User: How does a small helical binder grip a surface where oily side chains lie among charges and backbone groups that need polar partners? The target is a prophage protein.

Target sequence: MKRNLTTVYLKRTDPNNTQDEEGNDQVNYLAPIALEMNVQSASGAVNATIYGSKLSSMKSCKYQGDELKEGRDENSGVCVYVDKDSDPDYKIKSIQPYSTHINVMLERNDDIGS

Starting minibinder: SIMDNGFKIAMAIENAFDKDSPPTKEIGRLLYALDKNPTVENAKKLLAAIEKAAADPDITKDQKGSYDWMARKARMILAELEAQQ

Computed backbone of the complex, before any changes:
Amino acid sequence: MKRNLTTVYLKRTDPNNTQDEEGNDQVNYLAPIALEMNVQSASGAVNATIYGSKLSSMKSCKYQGDELKEGRDENSGVCVYVDKDSDPDYKIKSIQPYSTHINVMLERNDDIGS
Amino acid sequence: SIMDNGFKIAMAIENAFDKDSPPTKEIGRLLYALDKNPTVENAKKLLAAIEKAAADPDITKDQKGSYDWMARKARMILAELEAQQ
């Protein structure tokens, strides 16, 4: 698991800052937290049949650490290919626990910068 | 949403060590049927297949955990469809 690790930056949403300066709804993020993940492109026959176009926007990740928790961290932002101080290019779509790691599915944000 | 929880089940199947096993293939088939015709009946069939897979005494702890996780997502789908009736 230590090989092929990528540093990504978790950015949780700020529950106290939900608007832009004009009062429109906006997602604002807290300070980045560095995580080490194995990051791979999503694949699979069932996914291709039902969700084919979504596969190109997904990353299948494995994480061996204690920072992420199912039920808490879904929809948090993750900076994968952008700087940690940028708006996240991905969000956490699912967290599935296993005995030795968690599987984390990331979905690319269509409106990067928001 | 129904689509989001269906996608989570699909990803769990594709990440499974036993993805080619008969129970996992049946879940995939029922997920496809539900995607094409999202009804309470089809969601119940999907949930029943997942619960049957989870009840097999010969599966590993991780396999059971994965099926139990999928069942929770299927119950969310079922609840949303029942609310729409």

Advisor: It has to cover nonpolar surface without crowding it, while replacing the hydrogen bonds that polar groups otherwise make with water. Here that surface spans helix, strands and loops. All the structures and binding changes that follow are computed, not measured. Every mutation is in the binder, and each variant is compared with the running best, initially the starting design.

User: Should I expect Asp62Gly to boost binding?

Advisor: No, expect a decline. Asp62, in binder helix 4, rests against target Tyr98 and Ser99 and hydrogen-bonds to the serine's side chain and backbone. Glycine has no side chain to do this, which probably explains the loss, though the variant cannot be placed reliably on the target. Asp62 stays.

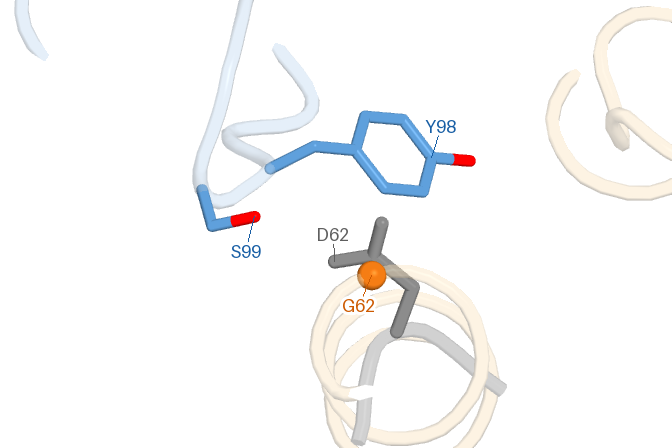
Asp62Gly beside target Tyr98 and Ser99, with the old side chain gray, the new one orange and target residues blue. Only one of the repeated predictions is pictured each time, with dashes for its possible hydrogen bonds; a bond that most other predictions lack is treated as absent in the text.

User: Is binding to the target diminished in the Ala10Gly variant?

Advisor: No, it is predicted to be undiminished. Ala10 in binder helix 1 touches target Tyr51, whereas glycine makes a backbone hydrogen bond to target Asn47. One small contact may offset the other. With no gain, alanine stays.

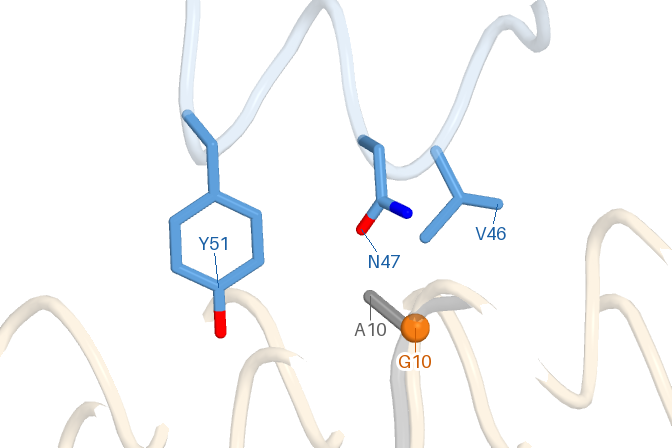
Ala10Gly near target Val46, Asn47 and Tyr51.

User: Is binding preserved in the Phe7Met variant?

Advisor: Preserved and improved, by prediction. In binder helix 1, methionine keeps phenylalanine's contacts with target Tyr51 and Met58, including the backbone hydrogen bond to Tyr51, and also reaches target Lys54 and Met105. Binder Met11 gains contact with target Ala42 and Ser60, and binder Ile13 with target Val46. A flexible chain may settle here more easily than a rigid ring. This becomes the running best.

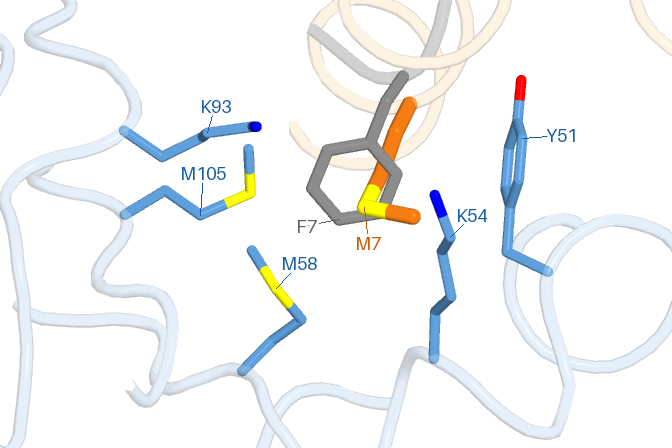
Phe7Met among target Tyr51, Lys54, Met58 and Met105.

User: What's the binding verdict on Met7Val?

Advisor: Indifferent: no real change is predicted. Valine touches the same target residues, though the backbone hydrogen bond to target Tyr51 goes and a few contacts shift elsewhere. A smaller aliphatic group apparently suffices, so methionine's length and flexibility seem dispensable. Met7 stays.

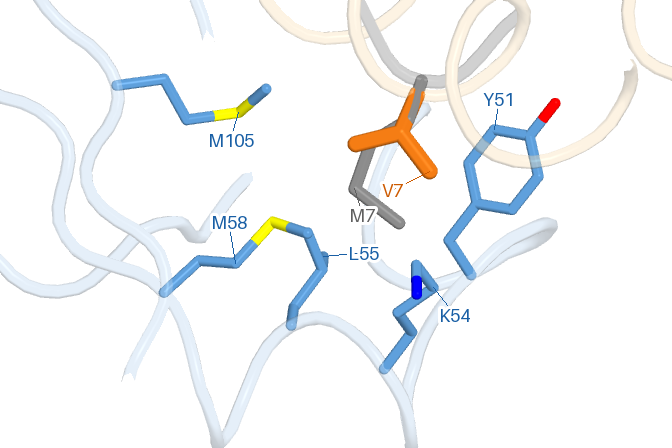
Met7Val among target Tyr51, Lys54, Met58 and Met105.

User: Claim: the Arg72Glu variant and the running best bind about equally. True or false?

Advisor: False; the variant is predicted to bind worse. Arg72 in binder helix 4 forms a salt bridge with target Glu70, while glutamate finds no lasting partner. Putting a negative charge near another probably turns attraction into repulsion. Arg72 is kept.

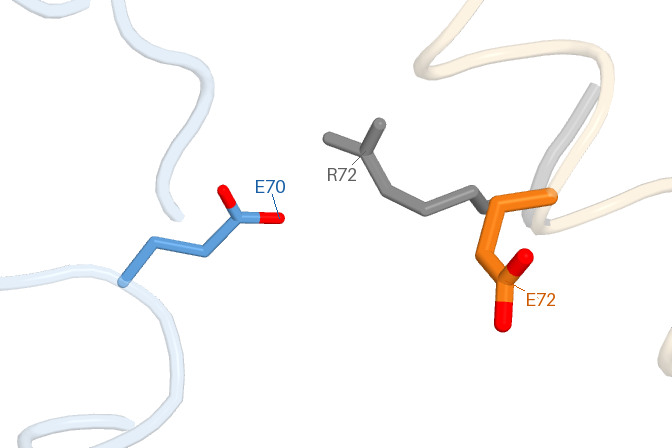
Arg72Glu opposite target Glu70.

User: Does binding survive Glu14Arg with Asp62Tyr intact?

Advisor: No, predicted binding weakens greatly. Glu14 in binder helix 1 hydrogen-bonds to the backbone of target Ala45 and Val46, while binder Asp62 holds target Ser99. Both carboxylates give way to bulkier groups that probably cannot mimic them. No trustworthy bound arrangement emerges, and the blame cannot be divided between the mutations. Neither is kept.

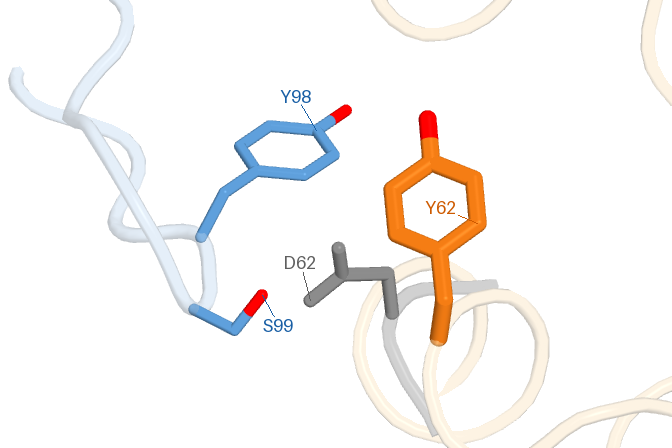
Asp62Tyr near target Tyr98 and Ser99, with the variant laid onto the earlier design's pose.

User: Should I expect Asn15Tyr to strengthen binding?

Advisor: No, a decline is expected. Asn15 in binder helix 1 grazes target Ser60 and Asn103, and tyrosine only brushes Ser60. Meanwhile binder Glu14 loses its hydrogen bonds to the backbone of target Ala45 and Val46. The ring may disturb its neighbor while adding little itself, and it is dropped.

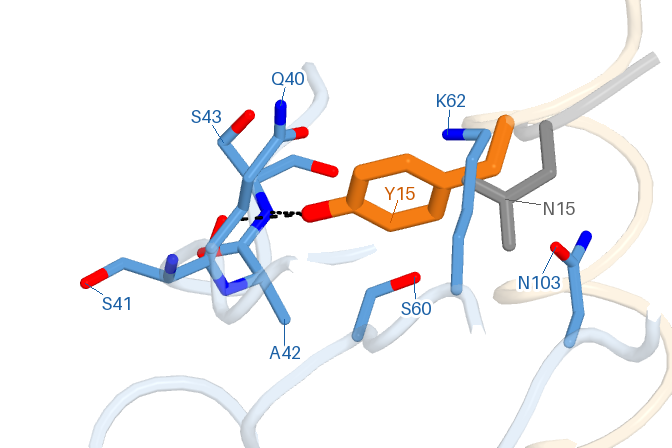
Asn15Tyr near target Ala42, Ser60 and Asn103.

User: Is binding diminished in the variant combining Ile13Val and Asp62Tyr?

Advisor: Yes, sharply diminished in the prediction. Ile13 in binder helix 1 lies against target Val46, and binder Asp62 bonds to target Ser99; where their replacements sit is uncertain. Tyrosine at 62 again accompanies a large loss, which makes it suspect, but it is not tested alone. Both mutations are discarded.

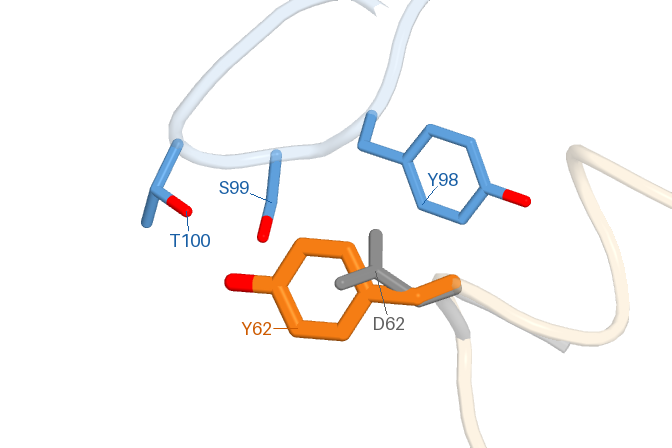
Asp62Tyr near target Tyr98, Ser99 and Thr100, with the variant superimposed on the earlier design's pose.

User: Is binding preserved with Glu14Gln and Asp62Glu together?

Advisor: No, it's predicted to be reduced. Binder Gln14 still touches target Gly44 but no longer bonds to the backbone of Ala45 and Val46. Binder Glu62 keeps the hydrogen bond to target Ser99's side chain and loses the one to its backbone. Charge may matter at 14 and length at 62, though the pair cannot separate these effects. Neither carries forward.

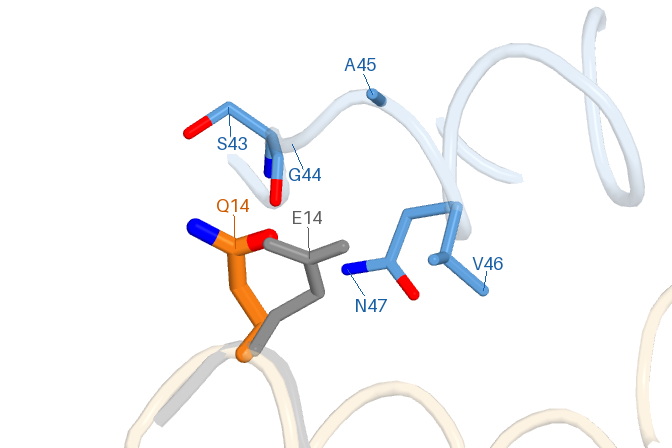
Glu14Gln beside target Gly44, Ala45 and Val46.

User: What's the binding verdict on Met7Trp?

Advisor: Unfavorable: much weaker predicted binding. Tryptophan retains contact with target Tyr51, Lys54 and Met58 but misses Met105, and binder Asp4, Met11 and Ile13 lose packing against the target. As with phenylalanine, an aromatic ring may keep helix 1 from seating closely. Met7 remains.

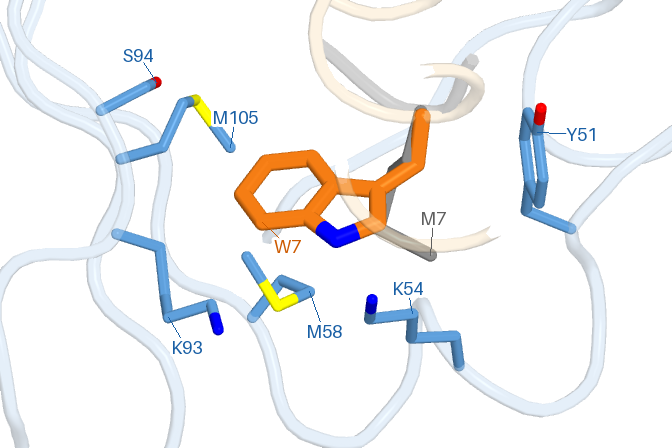
Met7Trp among target Tyr51, Lys54, Met58 and Met105.

User: Claim: the variant with Ser66Thr and Trp69Gln binds about as well as the running best. True or false?

Advisor: False; it is computed to bind far worse. In binder helix 4, Ser66 hydrogen-bonds to target Gln96 and Tyr98. Binder Trp69 covers target Ser94, Ile95 and Gln96, with hydrogen bonds to Glu70 and the Ile95 backbone. Losing that broad ring could be costly, but the variant has no dependable bound structure and threonine may contribute too. Both are set aside.

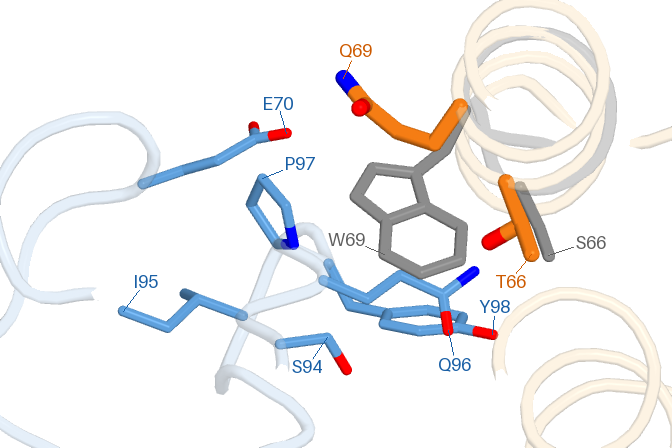
Ser66Thr and Trp69Gln near target Glu70, Ile95, Gln96 and Tyr98, with the variant laid onto the earlier design's pose.

User: Does binding survive Trp69Phe alone?

Advisor: It is predicted to weaken. Phenylalanine touches target Glu70 and Gln96 but gives up Ser94, Ile95 and the hydrogen bonds, and binder Ser66 parts from target Tyr98. This suggests that the strand suits tryptophan's larger ring and its NH donor, beyond aromatic character alone. Trp69 stays.

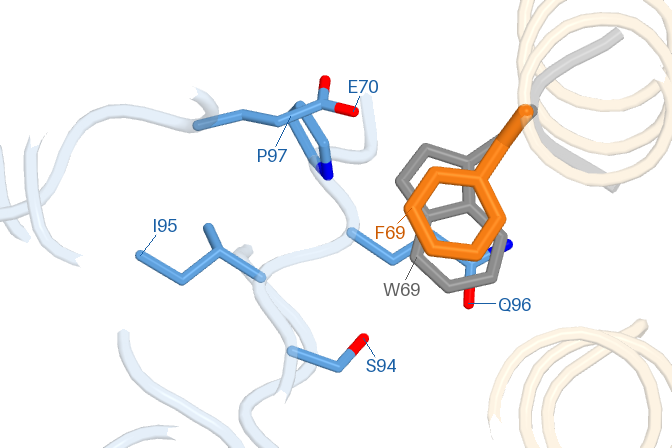
Trp69Phe beside target Glu70, Ser94, Ile95 and Gln96.

User: Should I expect Tyr32Ile to boost binding?

Advisor: Yes, a boost is predicted. Tyr32 in binder helix 2 meets target Thr49 and Ile50, and isoleucine adds Val46. A smaller side chain may fit this target helix better. The contacts are only a partial explanation, since binder Glu14 loses its hydrogen bonds to the target backbone and binder Arg72 its salt bridge. This is the new running best.

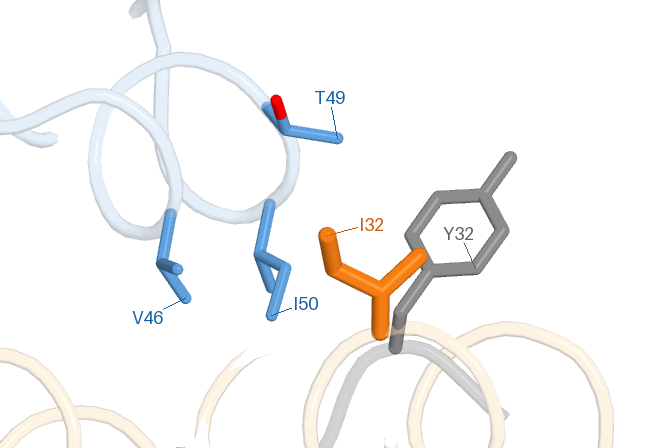
Tyr32Ile against target Val46, Thr49 and Ile50.

User: Is binding diminished in the Ala10Leu variant?

Advisor: Yes, modelled binding is diminished. Binder Ala10 now only skims target Val46, Asn47 and Tyr51, and leucine presses against them all. However, the backbones of binder Gly6 and Met7 lose their hydrogen bonds to target Tyr51, and Met7 leaves target Met105. Since glycine is tolerated here, leucine probably acts as a wedge in a tight space. Alanine stays.

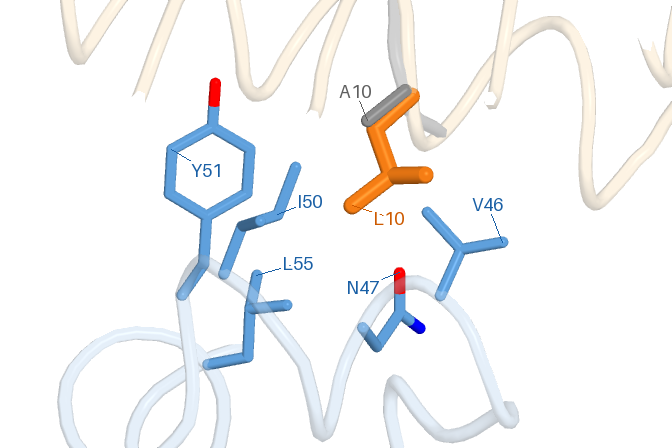
Ala10Leu among target Val46, Asn47, Ile50 and Tyr51.

User: Is binding preserved with Phe17Pro plus Gly65Leu?

Advisor: Preserved and improved, according to the prediction. Neither Phe17, in a binder loop, nor Gly65, in helix 4, has a persistent target contact. Pro17 now meets target Tyr98, and Leu65 meets both Tyr98 and Ser99. Binder Arg72 regains its salt bridge, although binder Ser66 loses its bond to target Gln96. Covering the target loop more fully plausibly helps, but neither mutation can take sole credit. Both enter the running best.

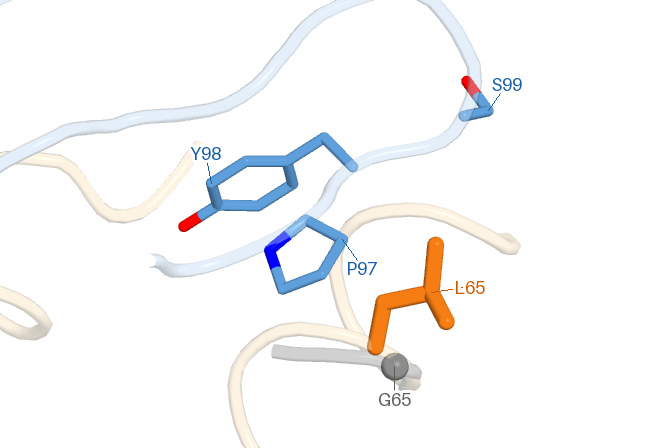
Gly65Leu beside target Pro97, Tyr98 and Ser99.

User: What's the binding verdict on Ile32Gln?

Advisor: Indifferent: computed binding shows no real change. In this background both side chains lie against target Thr49 and Ile50. Because polar glutamine serves about as well, the earlier gain may owe more to removing tyrosine's ring than to isoleucine's oiliness. Ile32 is retained.

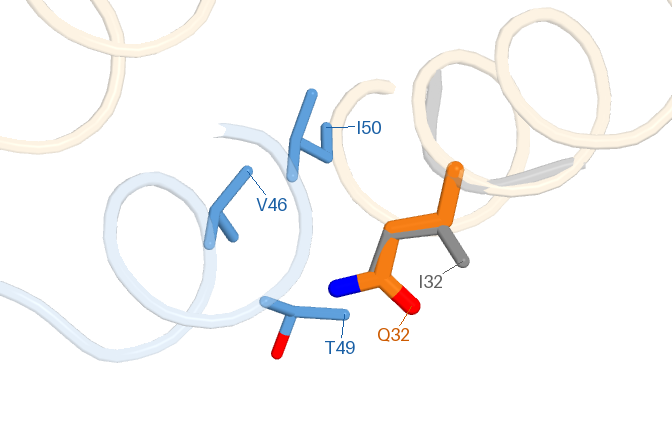
Ile32Gln near target Val46, Thr49 and Ile50.

User: Claim: the Lys8Arg variant and the running best bind about equally. True or false?

Advisor: True, about equally in the prediction. In binder helix 1, either residue touches target Ser94, and arginine adds a hydrogen bond to the backbone of target Lys93. That bond may merely replace one with water. Lys8 stays.

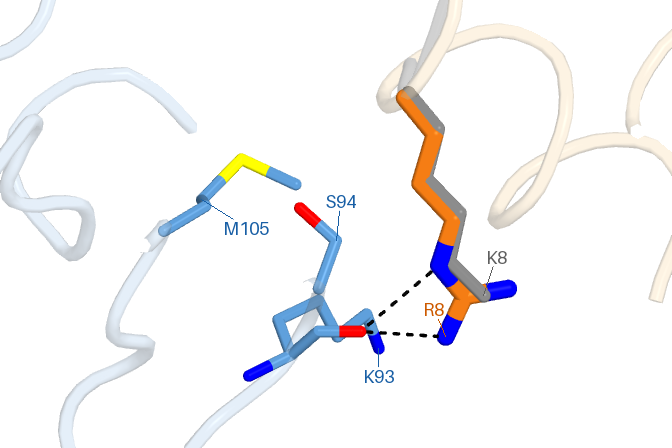
Lys8Arg near target Lys93, Ser94 and Met105.

User: Does binding survive Gly6Leu intact?

Advisor: Yes, and it is predicted to improve. Gly6 in binder helix 1 makes a backbone hydrogen bond to target Tyr51, whereas leucine just grazes target Ile50. Nearby, binder Ala10 gains target Ile50, and binder Met11 gains target Tyr51 and a backbone hydrogen bond to Asn47, while binder Met7 loses target Lys54 and Met58. The helix may be reseating, as leucine's own contact hardly explains the gain. This becomes the running best.

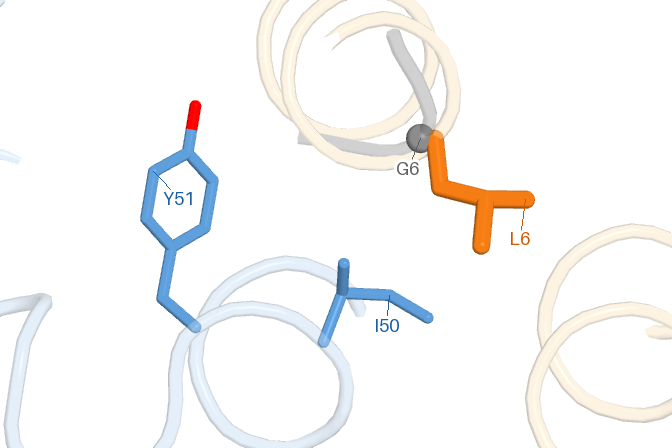
Gly6Leu beside target Ile50 and Tyr51.

User: Should I expect Leu31Ser to boost binding?

Advisor: No, expect no change. Leu31 in binder helix 2 leans on target Ile50, which serine scarcely reaches. Binder Leu6 closes onto that isoleucine and binder Ile32 onto target Val46, perhaps compensating. Leu31 is kept.

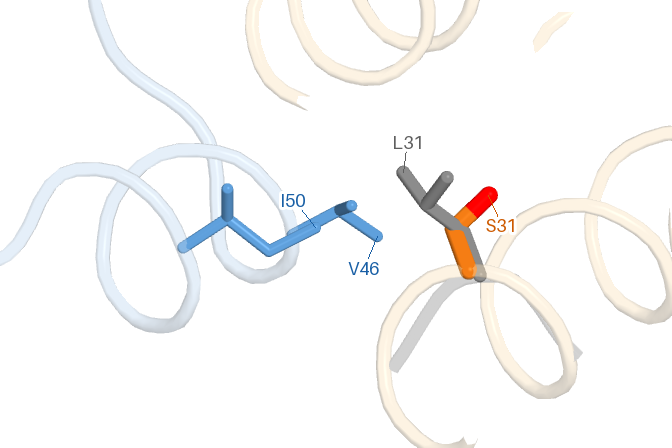
Leu31Ser near target Val46 and Ile50.

User: Which design comes out best overall?

Advisor: The one carrying Gly6Leu, Phe7Met, Phe17Pro, Tyr32Ile and Gly65Leu. It is predicted to bind far better than the start, and its interface is modelled with confidence.

Its sequence: SIMDNLMKIAMAIENAPDKDSPPTKEIGRLLIALDKNPTVENAKKLLAAIEKAAADPDITKDQKLSYDWMARKARMILAELEAQQ

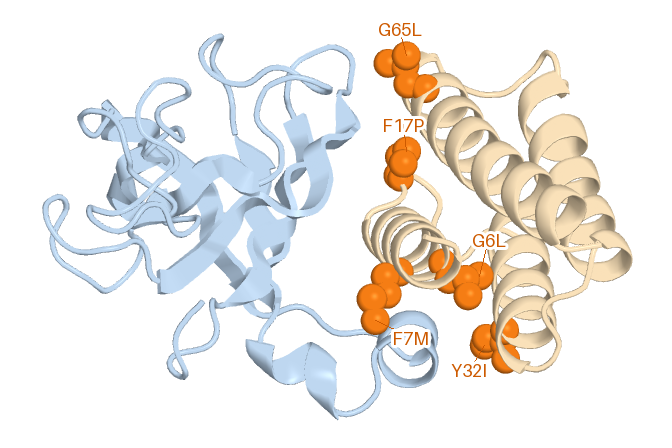
The whole final complex, with the target pale blue, the binder pale orange and side chains that differ from the start as orange spheres.

User: So what does this target want from a binder?

Advisor: Around target Asn47, Ile50 and Tyr51, the predictions favor a closely seated binder helix 1: leucine over glycine at 6, methionine or valine at 7, and a small residue at 10, with Met11 reaching target Met105. Binder helix 2 is more forgiving, accepting leucine or serine at 31 and isoleucine or glutamine at 32.

Along the target's strand and loop from Ser94 to Ser99, they favor tryptophan at binder position 69, aspartate at 62, and Pro17 together with Leu65 around target Tyr98. Arginine is preferred to glutamate at binder position 72, near target Glu70. Binder Glu14, which bonds to the target backbone at Ala45 and Val46, looks worth keeping, though it is only ever changed alongside position 62.

The predictions argue against aromatic rings at binder positions 7, 15 and 32, leucine at 10, and replacing Asp62 or Trp69. They favor added bulk where there appears to be room, as around target Tyr98, and disfavor it where it seems to pry neighboring residues off the target.